A leucine set among polar, helical neighbours was the most distinctive residue of this site on the ribosomal processing cysteine protease Prp, from Mycoplasmatota. The binder was an antibody Fv, altered in successive rounds and compared each time with the baseline, the best design up to that point. Nothing was tested at the bench, so all structures and effects on binding were model predictions.

Target sequence: MIKYHVRKDQAITEVKVSGHANYAKHGEDIVCAAVSTATILTYNALERMGFKDNLNVSVSDGFFHLEVLKPNEFLGYLLDNLEDTLHQLELQYPKYIKYQKEG

Starting Fv: VH: EVQLVESGAEVKKPGSSVKVSCMASGGSIRKHGISWVRQAPGQGLEWMGGIIALLGTTNYAQKFQGRVTITADASTSTVYMELSSLRSEDTAVYYCARLTVMRTEDGSVPVIDVWGQGTTVTVSS VL: QSALTQPASLSGSPGQSITISCSGSSSDLGDDNDVSWYQQHPGKAPKLIIYDDSDRPSGVSDRLSGSKSGTTASLTISGLQAEDEADYYCSSLLDGMRYVFGGGTKLTVL

Folding the sequences together gives this model.
Amino acid sequence: MIKYHVRKDQAITEVKVSGHANYAKHGEDIVCAAVSTATILTYNALERMGFKDNLNVSVSDGFFHLEVLKPNEFLGYLLDNLEDTLHQLELQYPKYIKYQKEG
Amino acid sequence: EVQLVESGAEVKKPGSSVKVSCMASGGSIRKHGISWVRQAPGQGLEWMGGIIALLGTTNYAQKFQGRVTITADASTSTVYMELSSLRSEDTAVYYCARLTVMRTEDGSVPVIDVWGQGTTVTVSS
Amino acid sequence: QSALTQPASLSGSPGQSITISCSGSSSDLGDDNDVSWYQQHPGKAPKLIIYDDSDRPSGVSDRLSGSKSGTTASLTISGLQAEDEADYYCSSLLDGMRYVFGGGTKLTVL
């Protein structure tokens, strides 16, 4: 199961995504692929917009962790979009991805 | 806070189609789903299908597969349900209802939380 | 047809407790299926009263409680009042945003 957590202080300050969906075999798992694409697309967009130094990001197999060091309004919009995407994936795949309160 | 407003009552002939709208006000549908549930006179609740607005993903109850189509227009925060080949048995109140992720003690769960007022569809010859 | 079984009607006196059962197969109402309960007064839309088997939305009385054991969910209403007279539906969340509803229970408070 994939677990995701979002921490906020009025705006998102942390996003953590960990685990594997186990929806299908590695390389055929559309839930894992969707989550990986959403997280990496979001980070790549933030880097391209010049926010790399606003963030502390760690990525490995089955693990994505992003912390906001310097908040920004537009950075916040992209992280809000990531949260919305993860919520919608939970609506569709509730047995394979779930919000975790303890990030 | 968020309200779902459905289109008005309709009287239809057998064999025709009906399209009911459901507009979200006071919020966006981008992070939610919409389910359609009907209730025939004196009968219980019957889930027909649903849509996840941003992803565009739909799922339909087997009973309605091939007759029901659910679509969304995110720019107007409106979802549509179309039921074709109407019969007298389709006379019912049609509810739209919001599917959202609600917080729990340990995490979260999808739940249907907000209901529209219902749209009465009468199918008569 | 309804995948979840509820009694068609129940009655109780003011001040009593009553329990409405909701049962299904292990695939429709098992450990992986989240159960919700809805209250419907005549002429009104259903209202969510219980979700995630036992959680109450804000504004719902603590006289209403939910539980699940095996393939049976239960709604208990303690201290019955006239306003509890309504139809009650259980629902179970299946994968892919699919829901099934029970047939409903008409609760009469005498």

Numbering ran sequentially along each chain, without an antibody scheme. Binder residues are marked VH or VL, and unmarked residues are the target's.

At the start, that leucine, Leu91, lay against VH Ile52 of CDR-H2 and VH Leu99, Val101 and Pro110 of CDR-H3. Nearby, Gln88 formed hydrogen bonds with the backbone of VH Arg30, Leu54 and Leu55, and Glu90 with VH Ser108. VH Arg103 rested on Tyr99 in a strand, while VL Asp32 and Asp95 met Lys95 in a loop.

Round 1 changed VH glycine 107 to phenylalanine, and predicted binding was reduced. The glycine, in CDR-H3, had only grazed Tyr99 and Lys101, and the variant could not be placed reliably on the target. Glycine permits backbone angles that other residues resist, so the loop may have needed that freedom or lacked room for a ring.

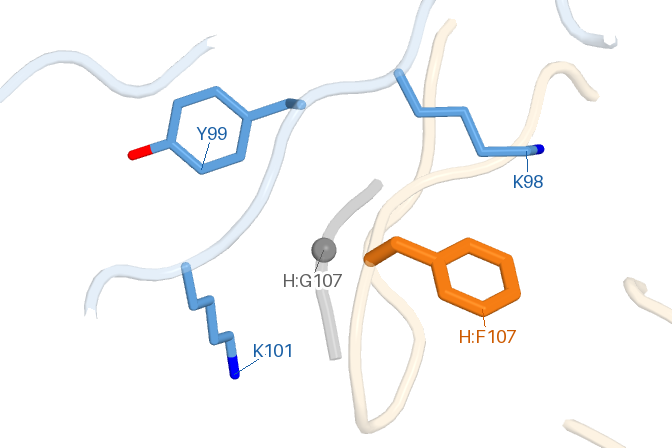
VH glycine 107 to phenylalanine near target Lys98, Tyr99 and Lys101, with the old residue gray, the new one orange and the target's residues blue. These views use one predicted model apiece and draw its polar contacts as dashes; some don't hold up in repeat predictions, and the text doesn't count them.

Round 2 combined VH histidine 32 to tyrosine, VH threonine 100 to isoleucine and VL tyrosine 99 to glutamine, and was predicted to be tolerated. Before and after, VH 32 only brushed Gln88 and Leu91, VH 100 brushed Leu91, and VL 99 had no lasting contact. VL Asp95 picked up Tyr96, while VH Pro110 left Leu91 and the backbone bonds from VH Leu54 and Leu55 to Gln88 disappeared. The set was not kept.

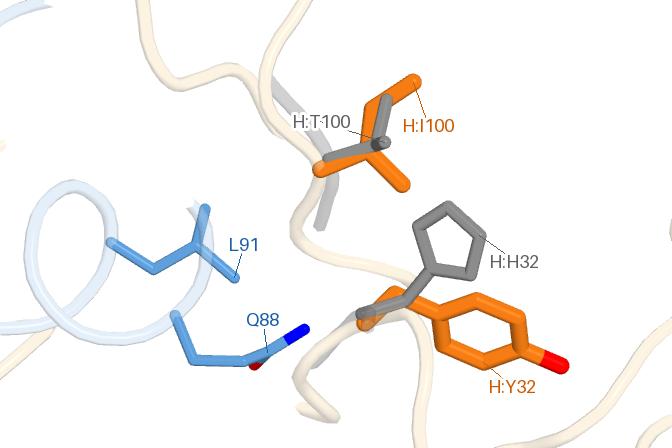
VH histidine 32 to tyrosine and VH threonine 100 to isoleucine, with target Gln88 and Leu91.

In round 3, VH aspartate 106 to lysine left predicted binding unchanged. The aspartate had sat in CDR-H3 at the fringe of Gln100 and Lys101, and the lysine scarcely reached Lys101. Reversing the charge probably mattered little because the side chain was so loosely engaged. Aspartate stayed.

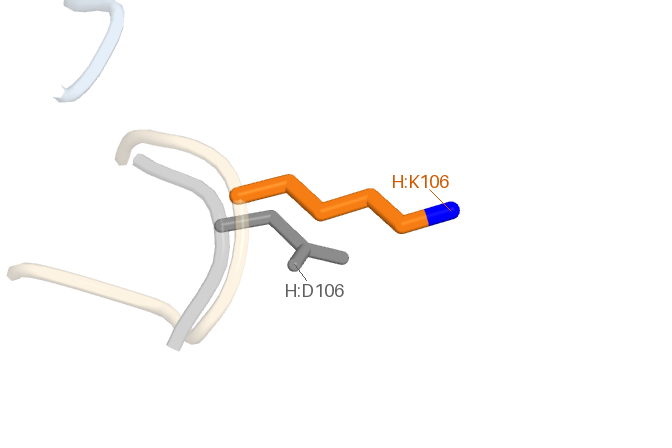
VH aspartate 106 to lysine, with no target residue near enough to be drawn.

VL aspartate 32 to glycine, in round 4, was neither favored nor disfavored by the calculation. Removing this CDR-L1 side chain gave up most of the contact with Lys95, and the backbone bonds from VH Leu54 and Leu55 to Gln88 also went. However, VL Asp34 formed a salt bridge with Lys98 and VL Asp95 reached Tyr96, which may have balanced the losses. The baseline stood.

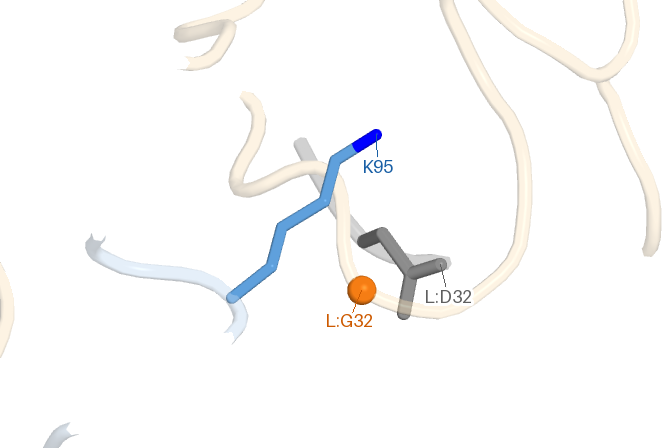
VL aspartate 32 to glycine beside target Lys95.

Round 5 tried VH aspartate 106 to glutamate, which was predicted to be tolerated. The longer acid still only skimmed Lys101, so the extra reach bought no salt bridge. Elsewhere, VH Lys31 came against His87. The substitution was not carried forward.

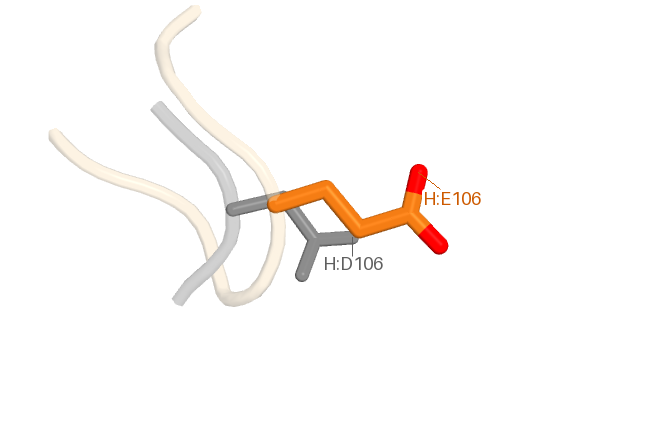
VH aspartate 106 to glutamate, with no target residue within drawing range.

Round 6 made VH threonine 57 to valine, VH serine 108 to isoleucine and VL aspartate 95 to tyrosine, giving what was expected to be a much weaker binder. The original residues had lain against Gln92, hydrogen-bonded to Glu90 and contacted Lys95, respectively. No trustworthy pose emerged for the variant. Losing the hydroxyl that served Glu90 was a plausible cause, but blame could not be divided among the substitutions.

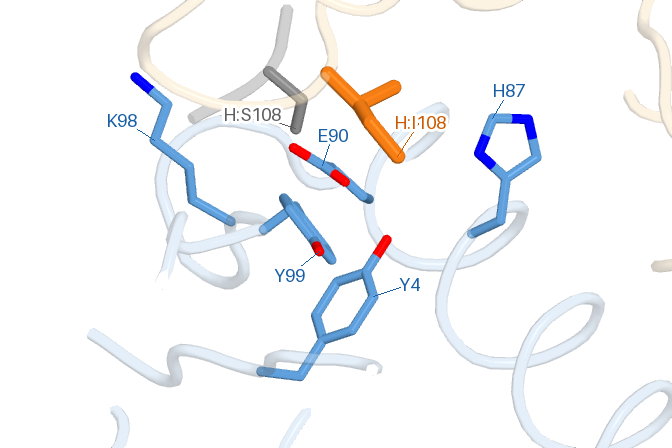
VH serine 108 to isoleucine among target Tyr4, His87, Glu90, Lys98 and Tyr99.

With VH leucine 55 to methionine in round 7, predicted binding was unchanged. The flexible methionine kept this CDR-H2 position against Gln88, although the backbone bonds from VH 54 and 55 to that residue were lost. As in rounds 2 and 4, those bonds appeared dispensable. Leucine was retained.

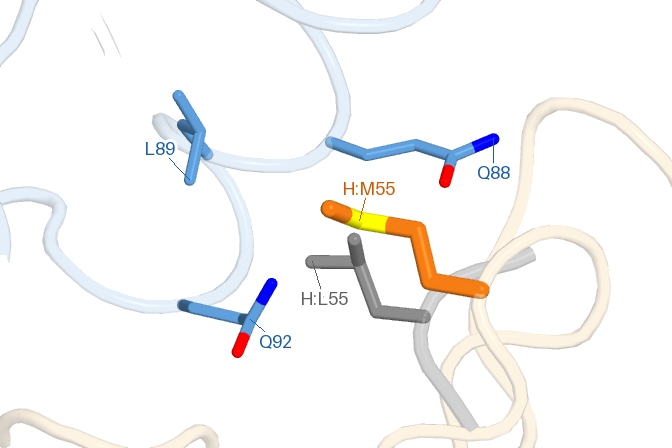
VH leucine 55 to methionine near target Gln88, Leu89 and Gln92.

The calculation disfavored round 8, which joined VH leucine 54 to valine, VH serine 108 to histidine and VL aspartate 32 to glutamate. These positions had engaged Gln88, Glu90 and Lys95, respectively, and the variant's placement was too uncertain to read new contacts. As in round 6, a larger residue had replaced VH Ser108. That suggested limited room beside Glu90, though neither round isolated the serine.

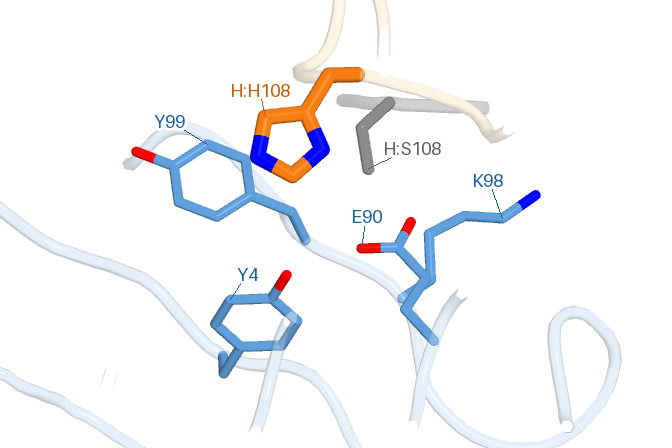
VH serine 108 to histidine, with target Tyr4, Glu90, Lys98 and Tyr99.

Round 9 brought VH threonine 100 to valine, VH aspartate 106 to threonine and VL aspartate 34 to proline, and predicted binding was improved. VH Thr106 made a main-chain hydrogen bond with the backbone of Lys101, where the aspartate had merely hovered. VH Val100 remained marginal to Leu91, and VL 34 had no steady contact in either form. VH Lys31 traded its packing against Asp84 for a backbone bond to Gln88, and VH Leu55 reached Leu89 as the backbone bonds from VH 54 and 55 to Gln88 lapsed. Valine and proline may have helped shape the loops, but no single substitution could be credited. This design became the baseline.

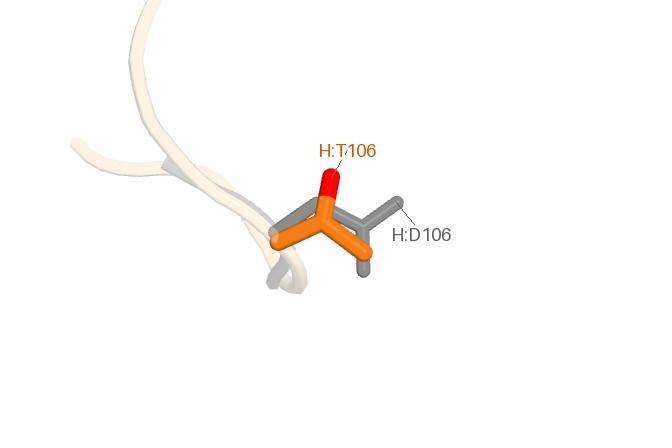
VH aspartate 106 to threonine, with no target residue close enough to appear.

In round 10, VH lysine 31 to histidine was predicted to be damaging. In the new baseline, this CDR-H1 lysine had a salt bridge to Asp84 as well as its backbone bond to Gln88. Histidine touched and hydrogen-bonded to Asp84 but kept neither earlier interaction. VH Leu55 also left Leu89, while VH Thr57 met Gln92. A shorter, mostly neutral ring was probably a poorer partner for the carboxylate, and lysine stayed.

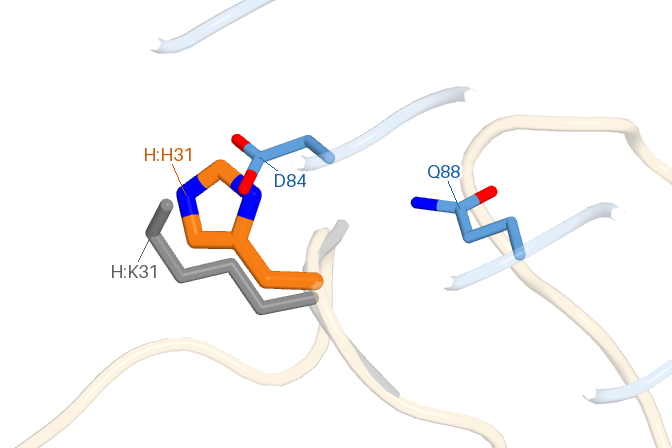
VH lysine 31 to histidine facing target Asp84 and Gln88.

Round 11 introduced VH leucine 54 to asparagine, VH arginine 103 to tyrosine and VH threonine 106 to aspartate, and the result was expected to be a stronger binder. The leucine had leaned on Asp84 and Gln88, whereas the asparagine offered Gln88 a hydrogen bond, a natural pairing of amides. The arginine had both lain against and bonded to Tyr99. The tyrosine kept that packing and hydrogen-bonded to His87 instead, spanning strand and helix. The restored VH Asp106 lost the backbone bond to Lys101, and VH Lys31 lost its salt bridge and backbone bond, but the backbone of VL Leu94 gained a bond to Lys95. The substitutions entered the baseline together, their separate contributions unresolved.

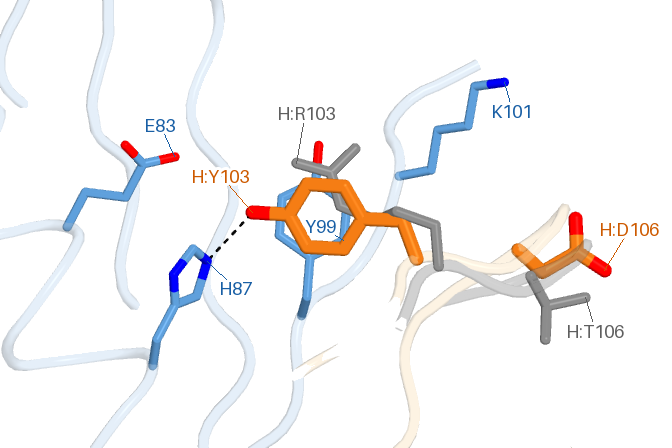
VH arginine 103 to tyrosine and VH threonine 106 to aspartate, with target Glu83, His87, Tyr99 and Lys101.

VH tyrosine 103 to lysine reduced predicted binding in round 12. The lysine held no persistent contact, so both the bond to His87 and the packing against Tyr99 were gone. A flexible, charged chain seemed unable to stand in for a flat ring with a polar tip, and it was dropped.

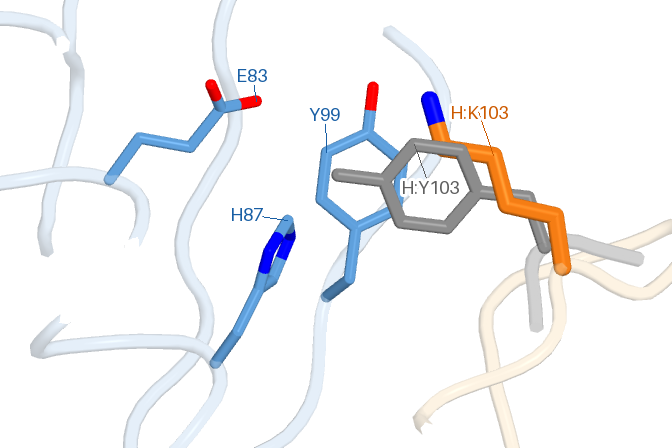
VH tyrosine 103 to lysine near target Glu83, His87 and Tyr99.

Round 13 took VH tyrosine 103 to tryptophan, which the calculation strongly disfavored. The indole still lay against Tyr99 but made no bond to His87. VH Val101 also lost His87, and VL Leu94 lost its bond to Lys95. Aromatic character alone was evidently insufficient, and the larger ring may have shifted neighbouring contacts, which could explain why it fared worse than lysine. Tyrosine remained.

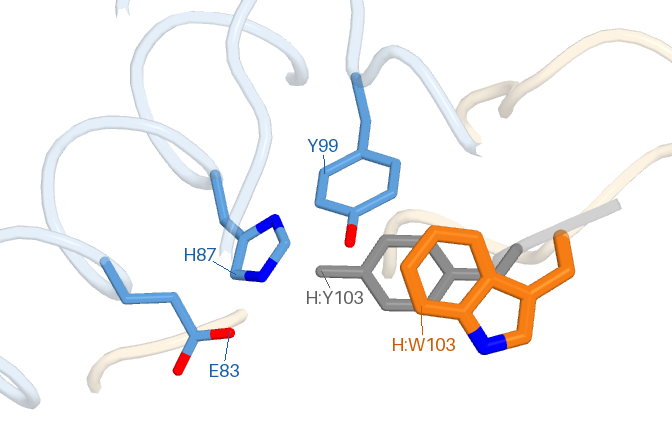
VH tyrosine 103 to tryptophan near target Glu83, His87 and Tyr99.

Predicted binding was unchanged by VH asparagine 54 to threonine in round 14. Threonine preserved the hydrogen bond to Gln88 with less packing, and the salt bridge between VH Lys31 and Asp84 returned. Either small polar side chain seemed able to serve Gln88, and the baseline kept asparagine.

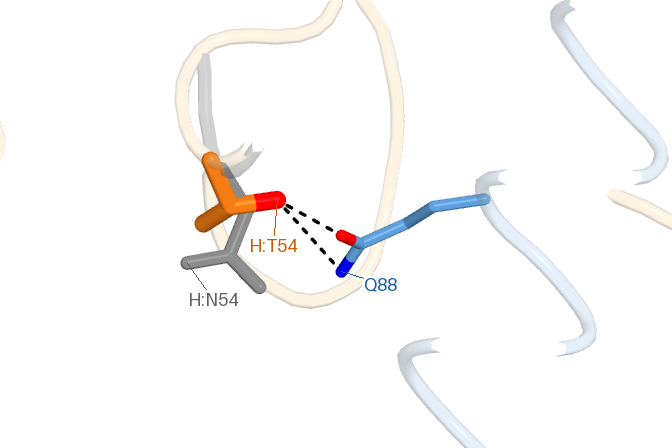
VH asparagine 54 to threonine beside target Gln88.

In round 15, VL glycine 96 to asparagine was predicted to be advantageous. This CDR-L3 glycine had made only glancing contact with Leu91, Gln92 and Pro94. The asparagine settled against Gln92, and the neighbouring VL Met97 formed a main-chain hydrogen bond with the backbone of Leu91, although VH Leu55 lost Leu89. The added side chain probably filled a gap and helped seat the loop against the helix. It was adopted into the baseline.

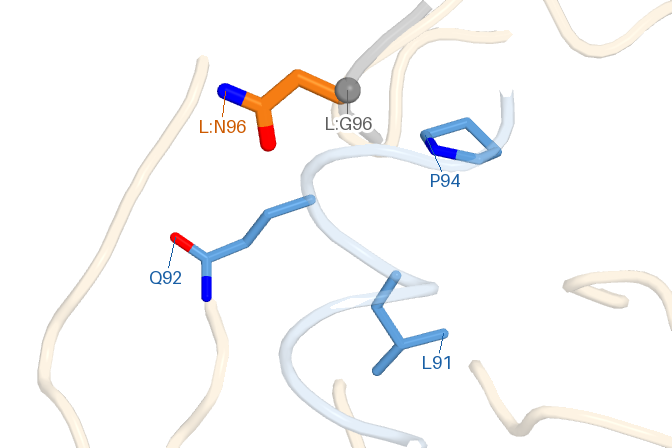
VL glycine 96 to asparagine, with target Leu91, Gln92 and Pro94.

Round 16 changed VH aspartate 106 to threonine on its own, and the calculation showed no preference. The aspartate had skirted Tyr99 and Lys101, and the threonine only skirted Tyr99, without the backbone bond seen in round 9. This cast doubt on threonine as the source of that earlier gain, although the background had since changed. Aspartate was kept.

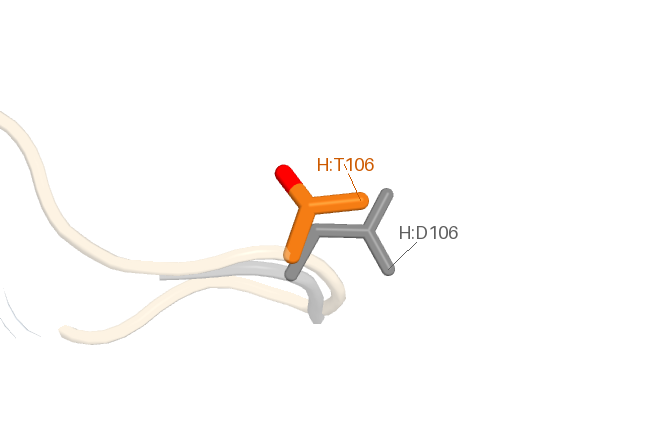
VH aspartate 106 to threonine, with no target residue lying near enough to show.

The best design overall came from round 15. It differed from the start by VH Asn54, Val100 and Tyr103 and VL Pro34 and Asn96, had a confidently modelled interface, and was expected to be a much stronger binder.

Final Fv: VH: EVQLVESGAEVKKPGSSVKVSCMASGGSIRKHGISWVRQAPGQGLEWMGGIIANLGTTNYAQKFQGRVTITADASTSTVYMELSSLRSEDTAVYYCARLVVMYTEDGSVPVIDVWGQGTTVTVSS VL: QSALTQPASLSGSPGQSITISCSGSSSDLGDDNPVSWYQQHPGKAPKLIIYDDSDRPSGVSDRLSGSKSGTTASLTISGLQAEDEADYYCSSLLDNMRYVFGGGTKLTVL

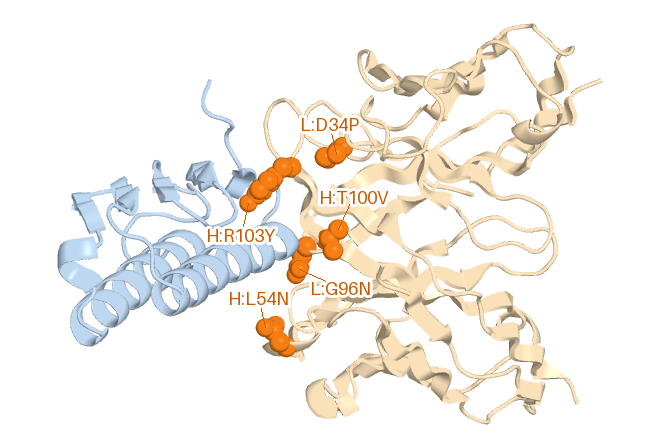
The whole final complex, with the target pale blue, the binder pale orange and the side chains that differ from the start as orange spheres.

Taken together, the predictions favored a nonpolar core around Leu91, supplied by VH Ile52, Leu99, Val101 and Pro110, with closely fitted polar contacts around it. They favored tyrosine at VH 103, whose ring in the final model lay against Tyr4, His87 and Tyr99 while it hydrogen-bonded to Glu83 and His87. Gln88 was suited by asparagine or threonine at VH 54, and Asp84 by lysine at VH 31. The small hydroxyl of VH Ser108 served both Glu90 and the Tyr99 backbone. In the light chain, the calculation preferred asparagine to glycine at VL 96, against Gln92, with VL Leu93 on Pro94 and the CDR-L3 backbone bonded to Leu91 and Lys95.

The predictions argued against lysine or tryptophan at VH 103, histidine at VH 31 and phenylalanine at VH 107. Bulk at VH 108 was also suspect, though it was only tried alongside other substitutions, while changing the charge at VH 106 alone made little predicted difference.